# Nanobody substitutions against a Rhodoblastus DUF2867 domain-containing protein

Target, a DUF2867 domain-containing protein from Rhodoblastus: MGRLQGNRAVCVAPPAACGAALPGHDFADCYEIAVAPDLDAPEAVRRIFANPPRWAAMLMDLRDALVGPFGLKPAPSTGFPVISERPDEVVLGFDDTHLDFRIVARVAGGRATLTTLVRRHNIWGRLYLAAVTPFHRRIARAFAERMA

Starting nanobody (both chains numbered sequentially): QVQLQESGGGLVAAGGSLRLSCAASGNTRFINDMGWYRQAPGKERELVASIRSGGNTNYADSVKGRFTISRDNAKNTVYLAMASLKPEDTAVYYCAAAVGLRIRSGPLRAEEYDYWGQGTQVTVSS

Predicted complex (target, then binder):
């Protein structure tokens, strides 16, 4: 109850169950937030994308403009593909030449987690992830807070 | 699989009003972009208005101030309120929807919409 007032996402250890969404991942982080007990994962994901922060949208546009010449795919203009969908878990993501990634939204017991998993394929994927990690943390926290 | 069903088209005198509706059914949970396109005989299909589930709207210049797009996310239904209709607005109006989760706010191109309705005829008589 009290966490919903001024409700902020906190960085937590990724749930062990999320590893199945991207076997062999070499990067993971997770943000957790308190949510209404009756929230399901599809609605949590819809909230993230219904009104994303403008600064996050700008950062994704900048990322897409900068990475195109290096062979990394821009984010699809229609959004991230849904890989699987259950009432307690939605997995989004795609595979790319330099890295694969997944976003896993889980809801249970009045808590929601947003987990990012990455599997890097080559040095370019490693350099990319290193460069964007600080921005990713801000984006992931903001997205997790949108689930509430 | 998403199905789009348009309604509300018809014949109206110039200066009149119509309200088009488009209900989405099926797996609609991740439809974040919906819009109306129109196609007059012999012309290419053109954007009329689009709306995102968060409320951002885009309009063609030819309809700004006369048409209003709105959305009921709970019903997965998009509406086009058309006022001050002109004979030039005569066309088949198509509902379109995109399934996808994106964080960019720019409008979609027509080829980026995943689903299209069968269309509803709007005819504006002089």
């Amino acid at each position: 109850m009290g966490r919903l007032q001024g409700n902020r996402a906190v960085c937590v250890a990724p749930p062990a169950a999320c590893g199945a969404a991207l076997p062999g991942h070499d990067f993971a982080d997770c943000y957790e937030i308190a949510v209404a007990p009756d929230l399901d994962a599809p609605e949590a994901v819809r909230r993230i994308f219904a009104n994303p922060p403008r600064w996050a949208a700008m950062l994704m546009d900048l990322r897409d403009a900068l990475v195109g010449p290096f062979g990394l795919k821009p984010a699809p203009s229609t959004g991230f593909p849904v890989i699987s969908e259950r009432p307690d878990e939605v997995v989004l993501g795609f595979d790319d030449t330099h890295l694969d990634f997944r976003i896993v939204a889980r809801v249970a017991g009045g808590r929601a987690t947003l987990t990012t998993l990455v599997r890097r394929h080559n040095i370019w994927g490693r350099l990319y992830l290193a460069a964007v990690t600080p921005f990713h943390r801000r984006i992931a926290r903001a997205f997790a807070e949108r689930m509430a | 699989q998403v199905q789009l069903q348009e309604s509300g088209g018809g014949l109206v005198a110039a200066g009149g009003s119509l309200r088009l509706s488009c209900a989405a059914s099926g797996n609609t949970r991740f439809i974040n972009d919906m819009g109306w396109y129109r196609q007059a005989p012999g012309k290419e299909r053109e954007l009329v208005a689009s709306i995102r589930s968060g409320g951002n709207t885009n309009y063609a210049d030819s309809v700004k101030g006369r048409f209003t797009i709105s959305r009921d996310n709970a019903k997965n239904t998009v509406y086009l309120a058309m006022a001050s209709l002109k004979p030039e607005d005569t066309a088949v109006y198509y509902c379109a929807a995109a399934v996808g989760l994106r964080i960019r706010s720019g409008p979609l191109r027509a080829e980026e919409y995943d689903y299209w309705g069968q269309g509803t005829q709007v005819t504006v008589s002089s």

All structures were modeled rather than measured, so every effect on binding is a prediction.

## Around target Phe49 and Ser77

The first candidate changed nanobody Arg52 to Phe and ranked worse than the starting design, which remained the baseline. Arg52, in CDR2, had only grazed target Phe49, and the candidate could not be placed confidently on the target. So slight an original contact did not explain the loss.

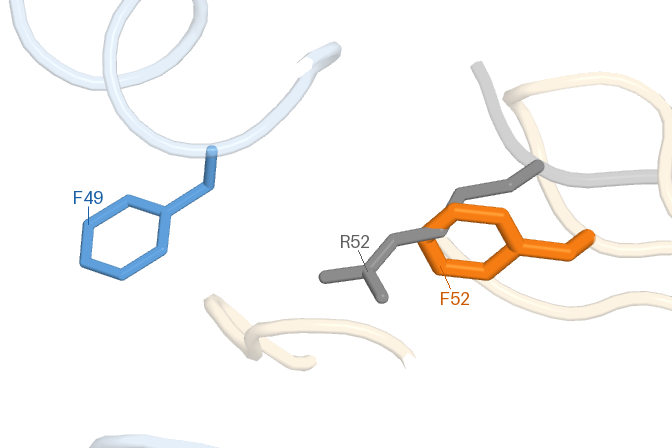
Arg52 to Phe near target Phe49, with the old side chain gray, the new one orange and target residues blue. The close-ups each come from a single predicted structure, whose polar contacts are dashed; the text goes by what most predictions agree on, which may be fewer bonds.

Asn32 to Tyr in CDR1, combined with Leu108 to Thr in CDR3, scored far below the baseline. Asn32 had lain at the fringe of target Arg46, Phe49 and Ala50, and Leu108 had brushed target Ser77. No reliable pose emerged. A tyrosine ring may have crowded the target helix, but the two substitutions could not be separated.

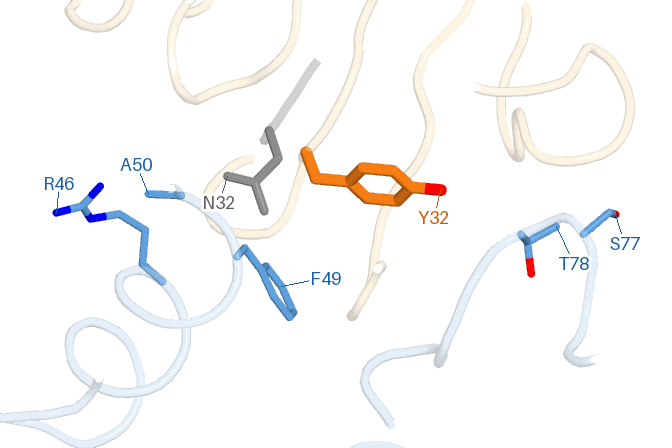
Asn32 to Tyr, with target Arg46, Phe49, Ala50, Ser77 and Thr78.

Pairing Asn32 to Val with Arg102 to Gln also underperformed heavily in silico, leaving the binding mode uncertain. Valine removed the polar amide beside target Phe49, while glutamine shortened and neutralized a CDR3 side chain that had rested on target Ser77 and Thr78. Either could have been responsible.

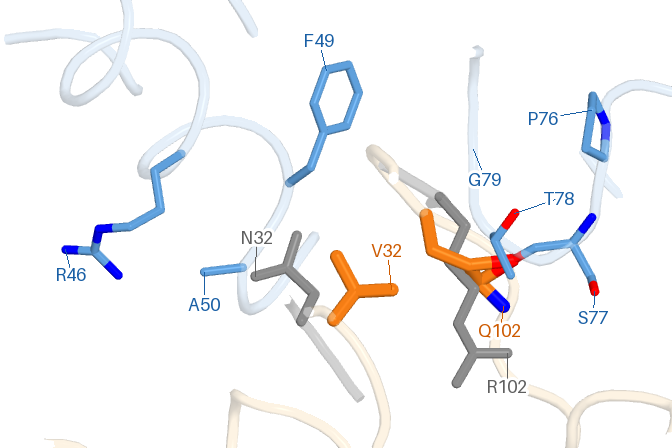
Arg102 to Gln and Asn32 to Val, with target Phe49, Ser77 and Thr78 among the residues drawn.

## CDR3 and the target loop from Pro76 to Pro81

Gly100 to Thr with Leu101 to Met was predicted to stabilize the complex, and the pair entered the baseline. Gly100 had hardly reached target Thr78, whereas threonine lay against target Gly79, Phe80 and Pro81. Leu101 had packed against target Val45, Phe49 and Leu92 and made backbone hydrogen bonds with Thr78 and Phe80. Methionine kept only the Phe49 packing and the Phe80 bond.

Nanobody Arg102 also shifted from target Ser77 and Thr78 to Gly79, and nanobody Gly54 lost its backbone bond to target Ala50. Threonine's added coverage of the loop was a plausible source of the gain, although neither substitution was tested alone.

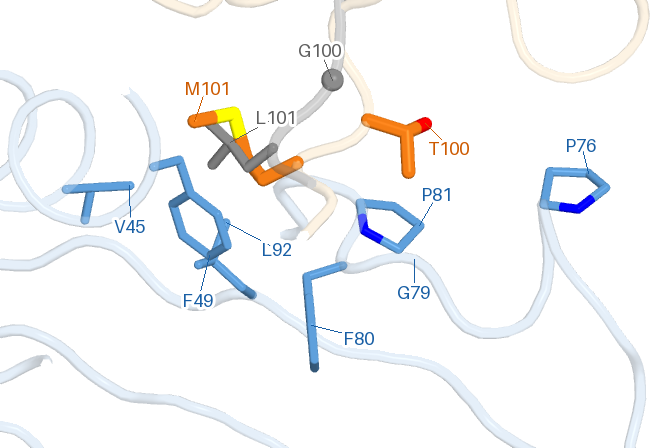
Leu101 to Met and Gly100 to Thr, with target Val45, Phe49, Gly79, Phe80, Pro81 and Leu92.

Changing Glu112 to Pro was predicted to destabilize the complex severely, and no dependable pose was found. This CDR3 glutamate had hydrogen-bonded to target Ser77 in the starting design but now only skimmed Pro76. Lost contact therefore explained little. Proline restricts the backbone and may have distorted CDR3.

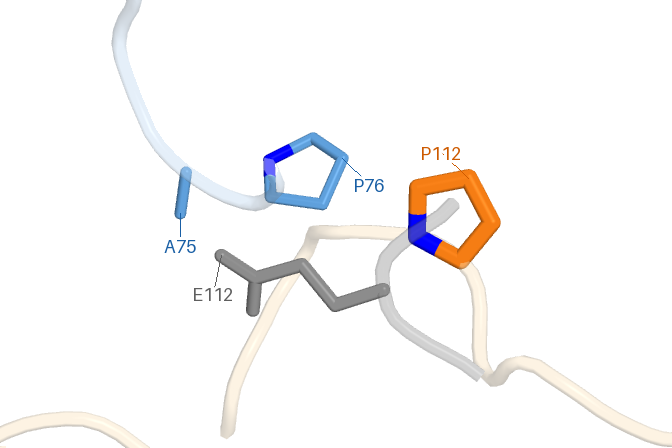
Glu112 to Pro near target Ala75 and Pro76, with the candidate overlaid on the earlier pose.

A candidate carrying Gly54 to Glu and Met101 to Tyr ranked far worse, with no convincing placement. Gly54 had sat close to target Ala50 and Asn51, where a charged side chain might not fit. Tyrosine replaced the methionine against target Phe49, bringing a hydroxyl toward a nonpolar patch. The individual costs were unresolved.

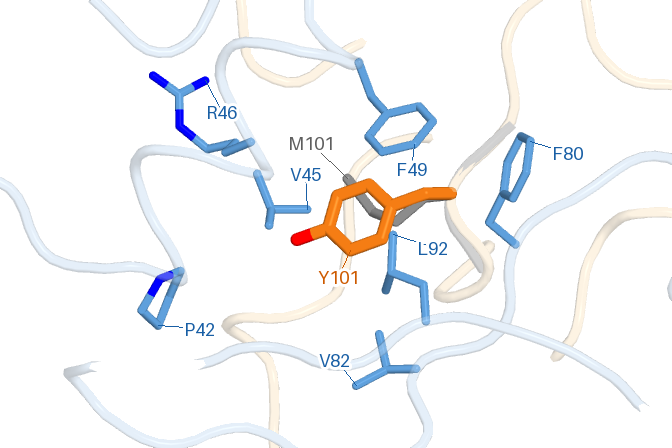
Met101 to Tyr, with target Val45, Phe49, Phe80, Val82 and Leu92 among the residues drawn.

## The region of target Val45, Phe49 and Glu85

Phe30 to Ile together with Asn32 to Lys scored far below the baseline and yielded no trustworthy pose. In CDR1, Phe30 had covered target Pro42, Val45, Val82, Glu85 and Val90, a span that a smaller, branched side chain probably could not match. Asn32 by now packed against target Phe49 and hydrogen-bonded to its backbone, a geometry the longer lysine was unlikely to reproduce.

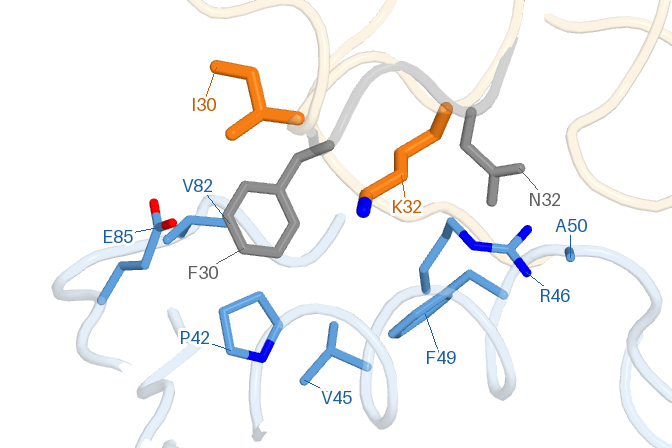
Phe30 to Ile and Asn32 to Lys overlaid on the earlier pose, with target Pro42, Val45, Phe49, Val82 and Glu85.

The combination of Asn27 to Tyr, Asn58 to Tyr and Met101 to Phe ranked level with the baseline and was not carried forward. In CDR1, Tyr27 turned a marginal contact with target Glu85 into packing and a hydrogen bond. Position 58 in CDR2 made no persistent target contact with either residue. Phe101 reached beyond methionine, touching target Val45, Phe49, Phe80, Val82 and Leu92 and forming backbone bonds with Thr78 and Phe80.

Nanobody Arg52 and Gly54 gained hydrogen bonds to the backbone of target Phe49 and Ala50, respectively, but Thr100 traded its packing on target Gly79, Phe80 and Pro81 for Thr78. Richer contacts thus brought no net predicted benefit.

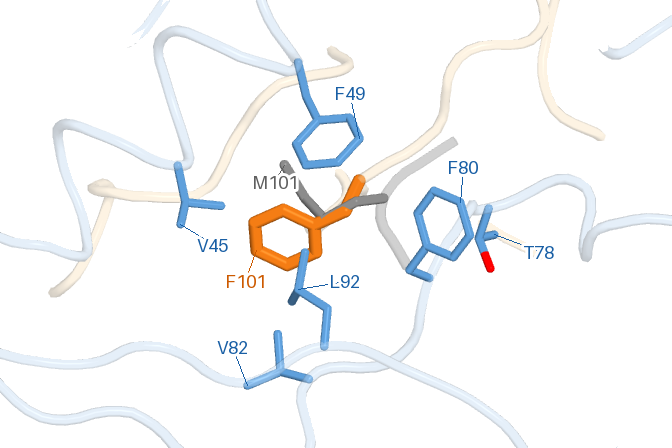
Met101 to Phe, with target Val45, Phe49, Thr78, Phe80, Val82 and Leu92.

With Asn27 to Tyr, Ser53 to Arg and Arg104 to Gln, the next candidate underperformed badly in silico and had no well-defined pose. Asn27 had made little contact with target Glu85, as had CDR2 Ser53 with target Arg46 and Ala50. Arg104 in CDR3, however, had formed a salt bridge with target Asp64. Losing that charge pair was one plausible cause, and placing an arginine near Arg46 was another.

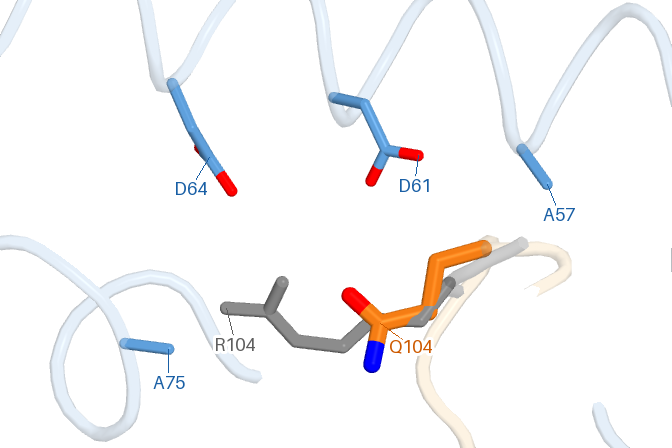
Arg104 to Gln overlaid on the earlier pose, with target Ala57, Asp61, Asp64 and Ala75.

Tested alone, Met101 to Tyr ranked worse. Methionine's Phe49 packing and Phe80 backbone bond gave way to an uncertain pose. Phenylalanine had been accommodated here in a combined candidate, so the likely problem was the hydroxyl, which would add length and be hard to satisfy among nonpolar target residues.

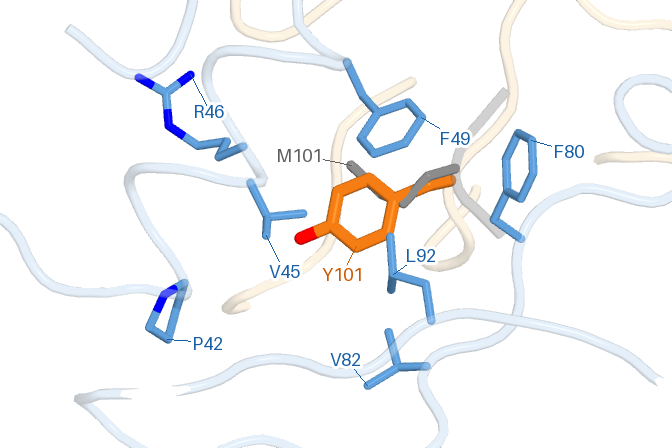
Met101 to Tyr, with target Pro42, Val45, Arg46, Phe49, Phe80, Val82 and Leu92.

## The middle of CDR3 and the edge of CDR2

Ile103 to Asp plus Ser105 to Gly was predicted to destabilize the complex greatly, and the nanobody could not be positioned reliably. Ile103 had nestled among target Phe49, Pro52, Ala57, Met60 and Phe143, where burying a carboxylate would probably be costly. Glycine also removed the hydroxyl from Ser105, which had hydrogen-bonded to target Asp61.

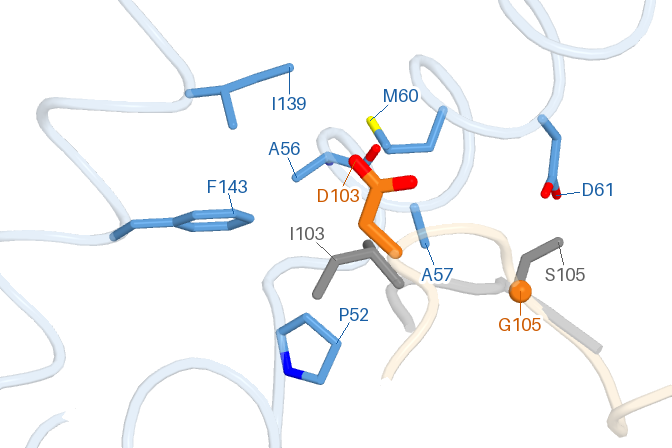
Ile103 to Asp and Ser105 to Gly overlaid on the earlier pose, with target Pro52, Ala57, Met60, Asp61 and Phe143.

Asn56 to Asp left the ranking essentially unchanged and was not retained. The CDR2 asparagine had just reached target Asn51, and aspartate made no lasting contact, consistent with a peripheral position. Nanobody Arg52, Gly54 and Thr100 shifted just as they had in the Phe101 candidate, suggesting that those shifts were not specific to either set of substitutions.

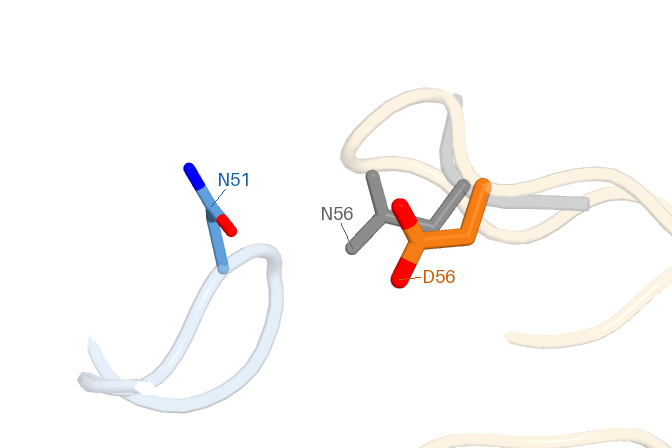
Asn56 to Asp beside target Asn51.

Arg102 to Trp outperformed the baseline in silico and was carried forward. Arginine had hydrogen-bonded to the backbone of target Pro76 and rested on Gly79. Tryptophan gave up that bond but covered both Thr78 and Gly79, and its flat ring probably suited a loop surface left open by glycine. Nanobody Gly54 also regained its backbone bond with target Ala50, Met101 reached target Leu92, and Arg104 hydrogen-bonded to target Thr78.

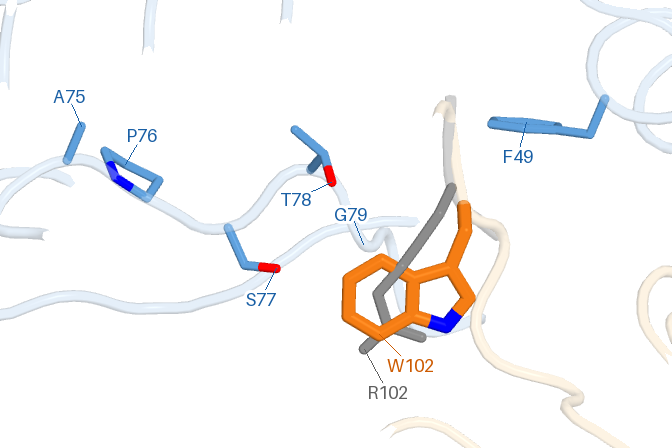
Arg102 to Trp, with target Phe49 and the stretch from Ala75 to Gly79.

## Contacts across the three CDRs

Introducing Phe30 to Leu, Asn32 to Tyr and Ser53 to Gln gave a candidate that ranked far worse and lacked a credible pose. Leucine removed the ring spanning target Pro42, Val45 and their strand neighbors, and tyrosine removed the amide at the backbone of target Phe49. Ser53 had only lightly touched target Ala50. Every candidate altering Phe30 or Asn32 had now fared poorly, though always with other substitutions present.

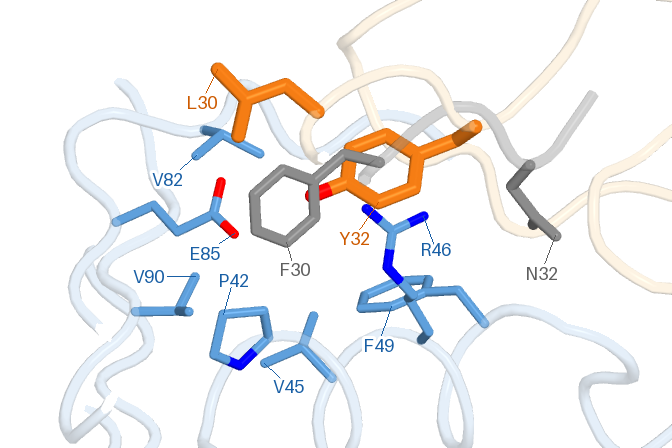
Phe30 to Leu and Asn32 to Tyr, with target Pro42, Val45, Phe49, Val82, Glu85 and Val90.

Asn27 to Asp, Arg29 to Phe and Gly54 to Phe together scored far below the baseline, with the pose unresolved. Asn27 had been hydrogen-bonding to target Glu85, which aspartate would tend to repel. Arg29 in CDR1 had formed a salt bridge with target Asp40, packed against Pro42 and bonded through its backbone to Arg46. Phenylalanine could not keep that salt bridge, and at position 54 it may have obstructed the backbone bond with target Ala50.

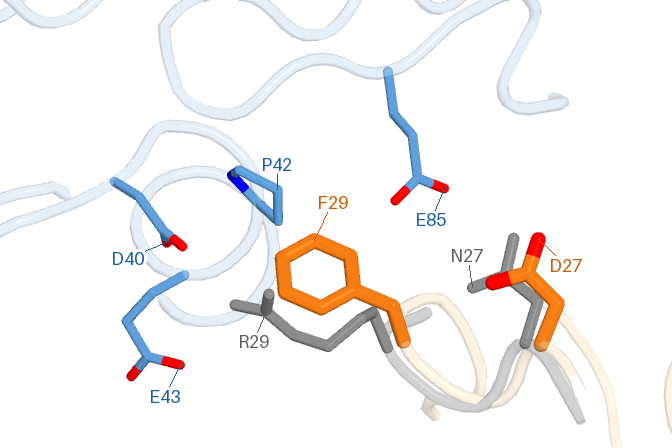
Arg29 to Phe and Asn27 to Asp overlaid on the earlier pose, with target Asp40, Pro42, Glu43 and Glu85.

The set of Asn27 to Tyr, Ser53 to Arg and Met101 to Phe was predicted to stabilize the complex and became the baseline. Tyr27 preserved the hydrogen bond to target Glu85. Arg53 packed along target Arg46 and Ala50, which serine had scarcely engaged, despite sharing the charge of Arg46. Phe101 kept methionine's contacts with target Phe49, Leu92 and the Phe80 backbone and added Val45 and Val82.

Nanobody Arg29 switched its salt bridge from target Asp40 to Glu85, Arg52 settled against target Ala50, and Arg104 lost its bond to target Thr78. Fuller packing may have explained the gain, but no single substitution could be credited. Tyr27 and Phe101 had earlier made no difference alongside Tyr58, before Trp102 was present.

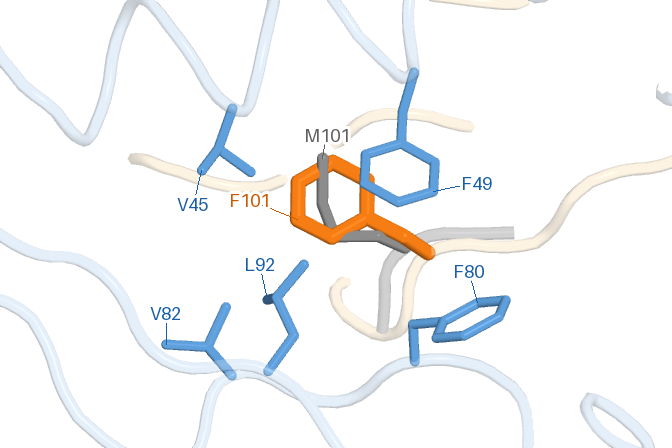
Met101 to Phe, with target Val45, Phe49, Phe80, Val82 and Leu92.

Reverting Trp102 to Arg while changing Arg104 to Gln underperformed by a wide margin in silico. Arg102 only grazed target Phe49, Thr78 and Gly79, losing tryptophan's packing. Gln104 lay against target Met60 and Asp61 and hydrogen-bonded to Asp64, but could not form the salt bridge. Nanobody Arg29 returned from target Glu85 to Asp40, Arg52 left target Ala50, and Ile103 gained target Ala56.

Both substitutions plausibly contributed. Gln104 had also been present in the earlier Tyr27 and Arg53 candidate that ranked far worse, which pointed to a role for the charge at position 104.

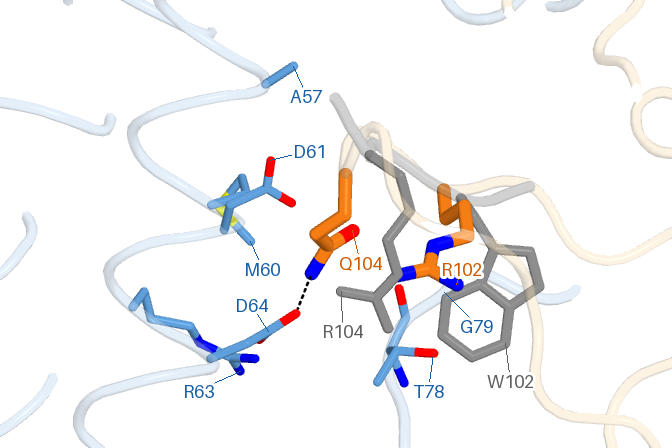
Arg104 to Gln and Trp102 to Arg, with target Met60, Asp61, Asp64, Thr78 and Gly79.

## The complex and the target's preferences

The best design carried Tyr27, Arg53, Thr100, Phe101 and Trp102. It ranked far better than the starting nanobody, and its predicted interface was moderately confident.

Final nanobody: QVQLQESGGGLVAAGGSLRLSCAASGYTRFINDMGWYRQAPGKERELVASIRRGGNTNYADSVKGRFTISRDNAKNTVYLAMASLKPEDTAVYYCAAAVTFWIRSGPLRAEEYDYWGQGTQVTVSS

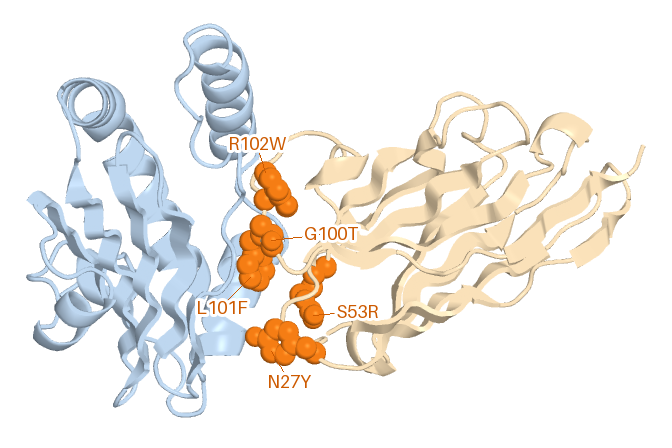
The whole final complex, with the target pale blue, the nanobody pale orange and side chains that differ from the start as orange spheres.

The predictions favored a nonpolar core: nanobody Phe30 over target Pro42, Val45, Val82 and Val90, Phe101 against target Val45, Phe49, Val82 and Leu92, and Ile103 among target Phe49, Ala57, Met60, Phe80 and Phe143. The target loop from Thr78 to Pro81 was best covered by a small side chain at position 100 and a broad ring at 102. Among the gains, only Trp102 was isolated.

Around this core, the models favored positive charge at nanobody positions 104 and 29, facing target Asp64 and Glu85, with Tyr27 also bonding to Glu85. They retained small polar residues at 32 and 105 for the target Phe49 backbone and Asp61, glycine at 54 beside target Ala50, and arginines at 52 and 53 packed against that alanine.

Single substitutions argued against Phe52, Tyr101 and Pro112. Combined candidates argued, less directly, against shrinking Phe30, replacing Asn32, enlarging Gly54, placing an acid at 27 or 103, and neutralizing Arg29 or Arg104.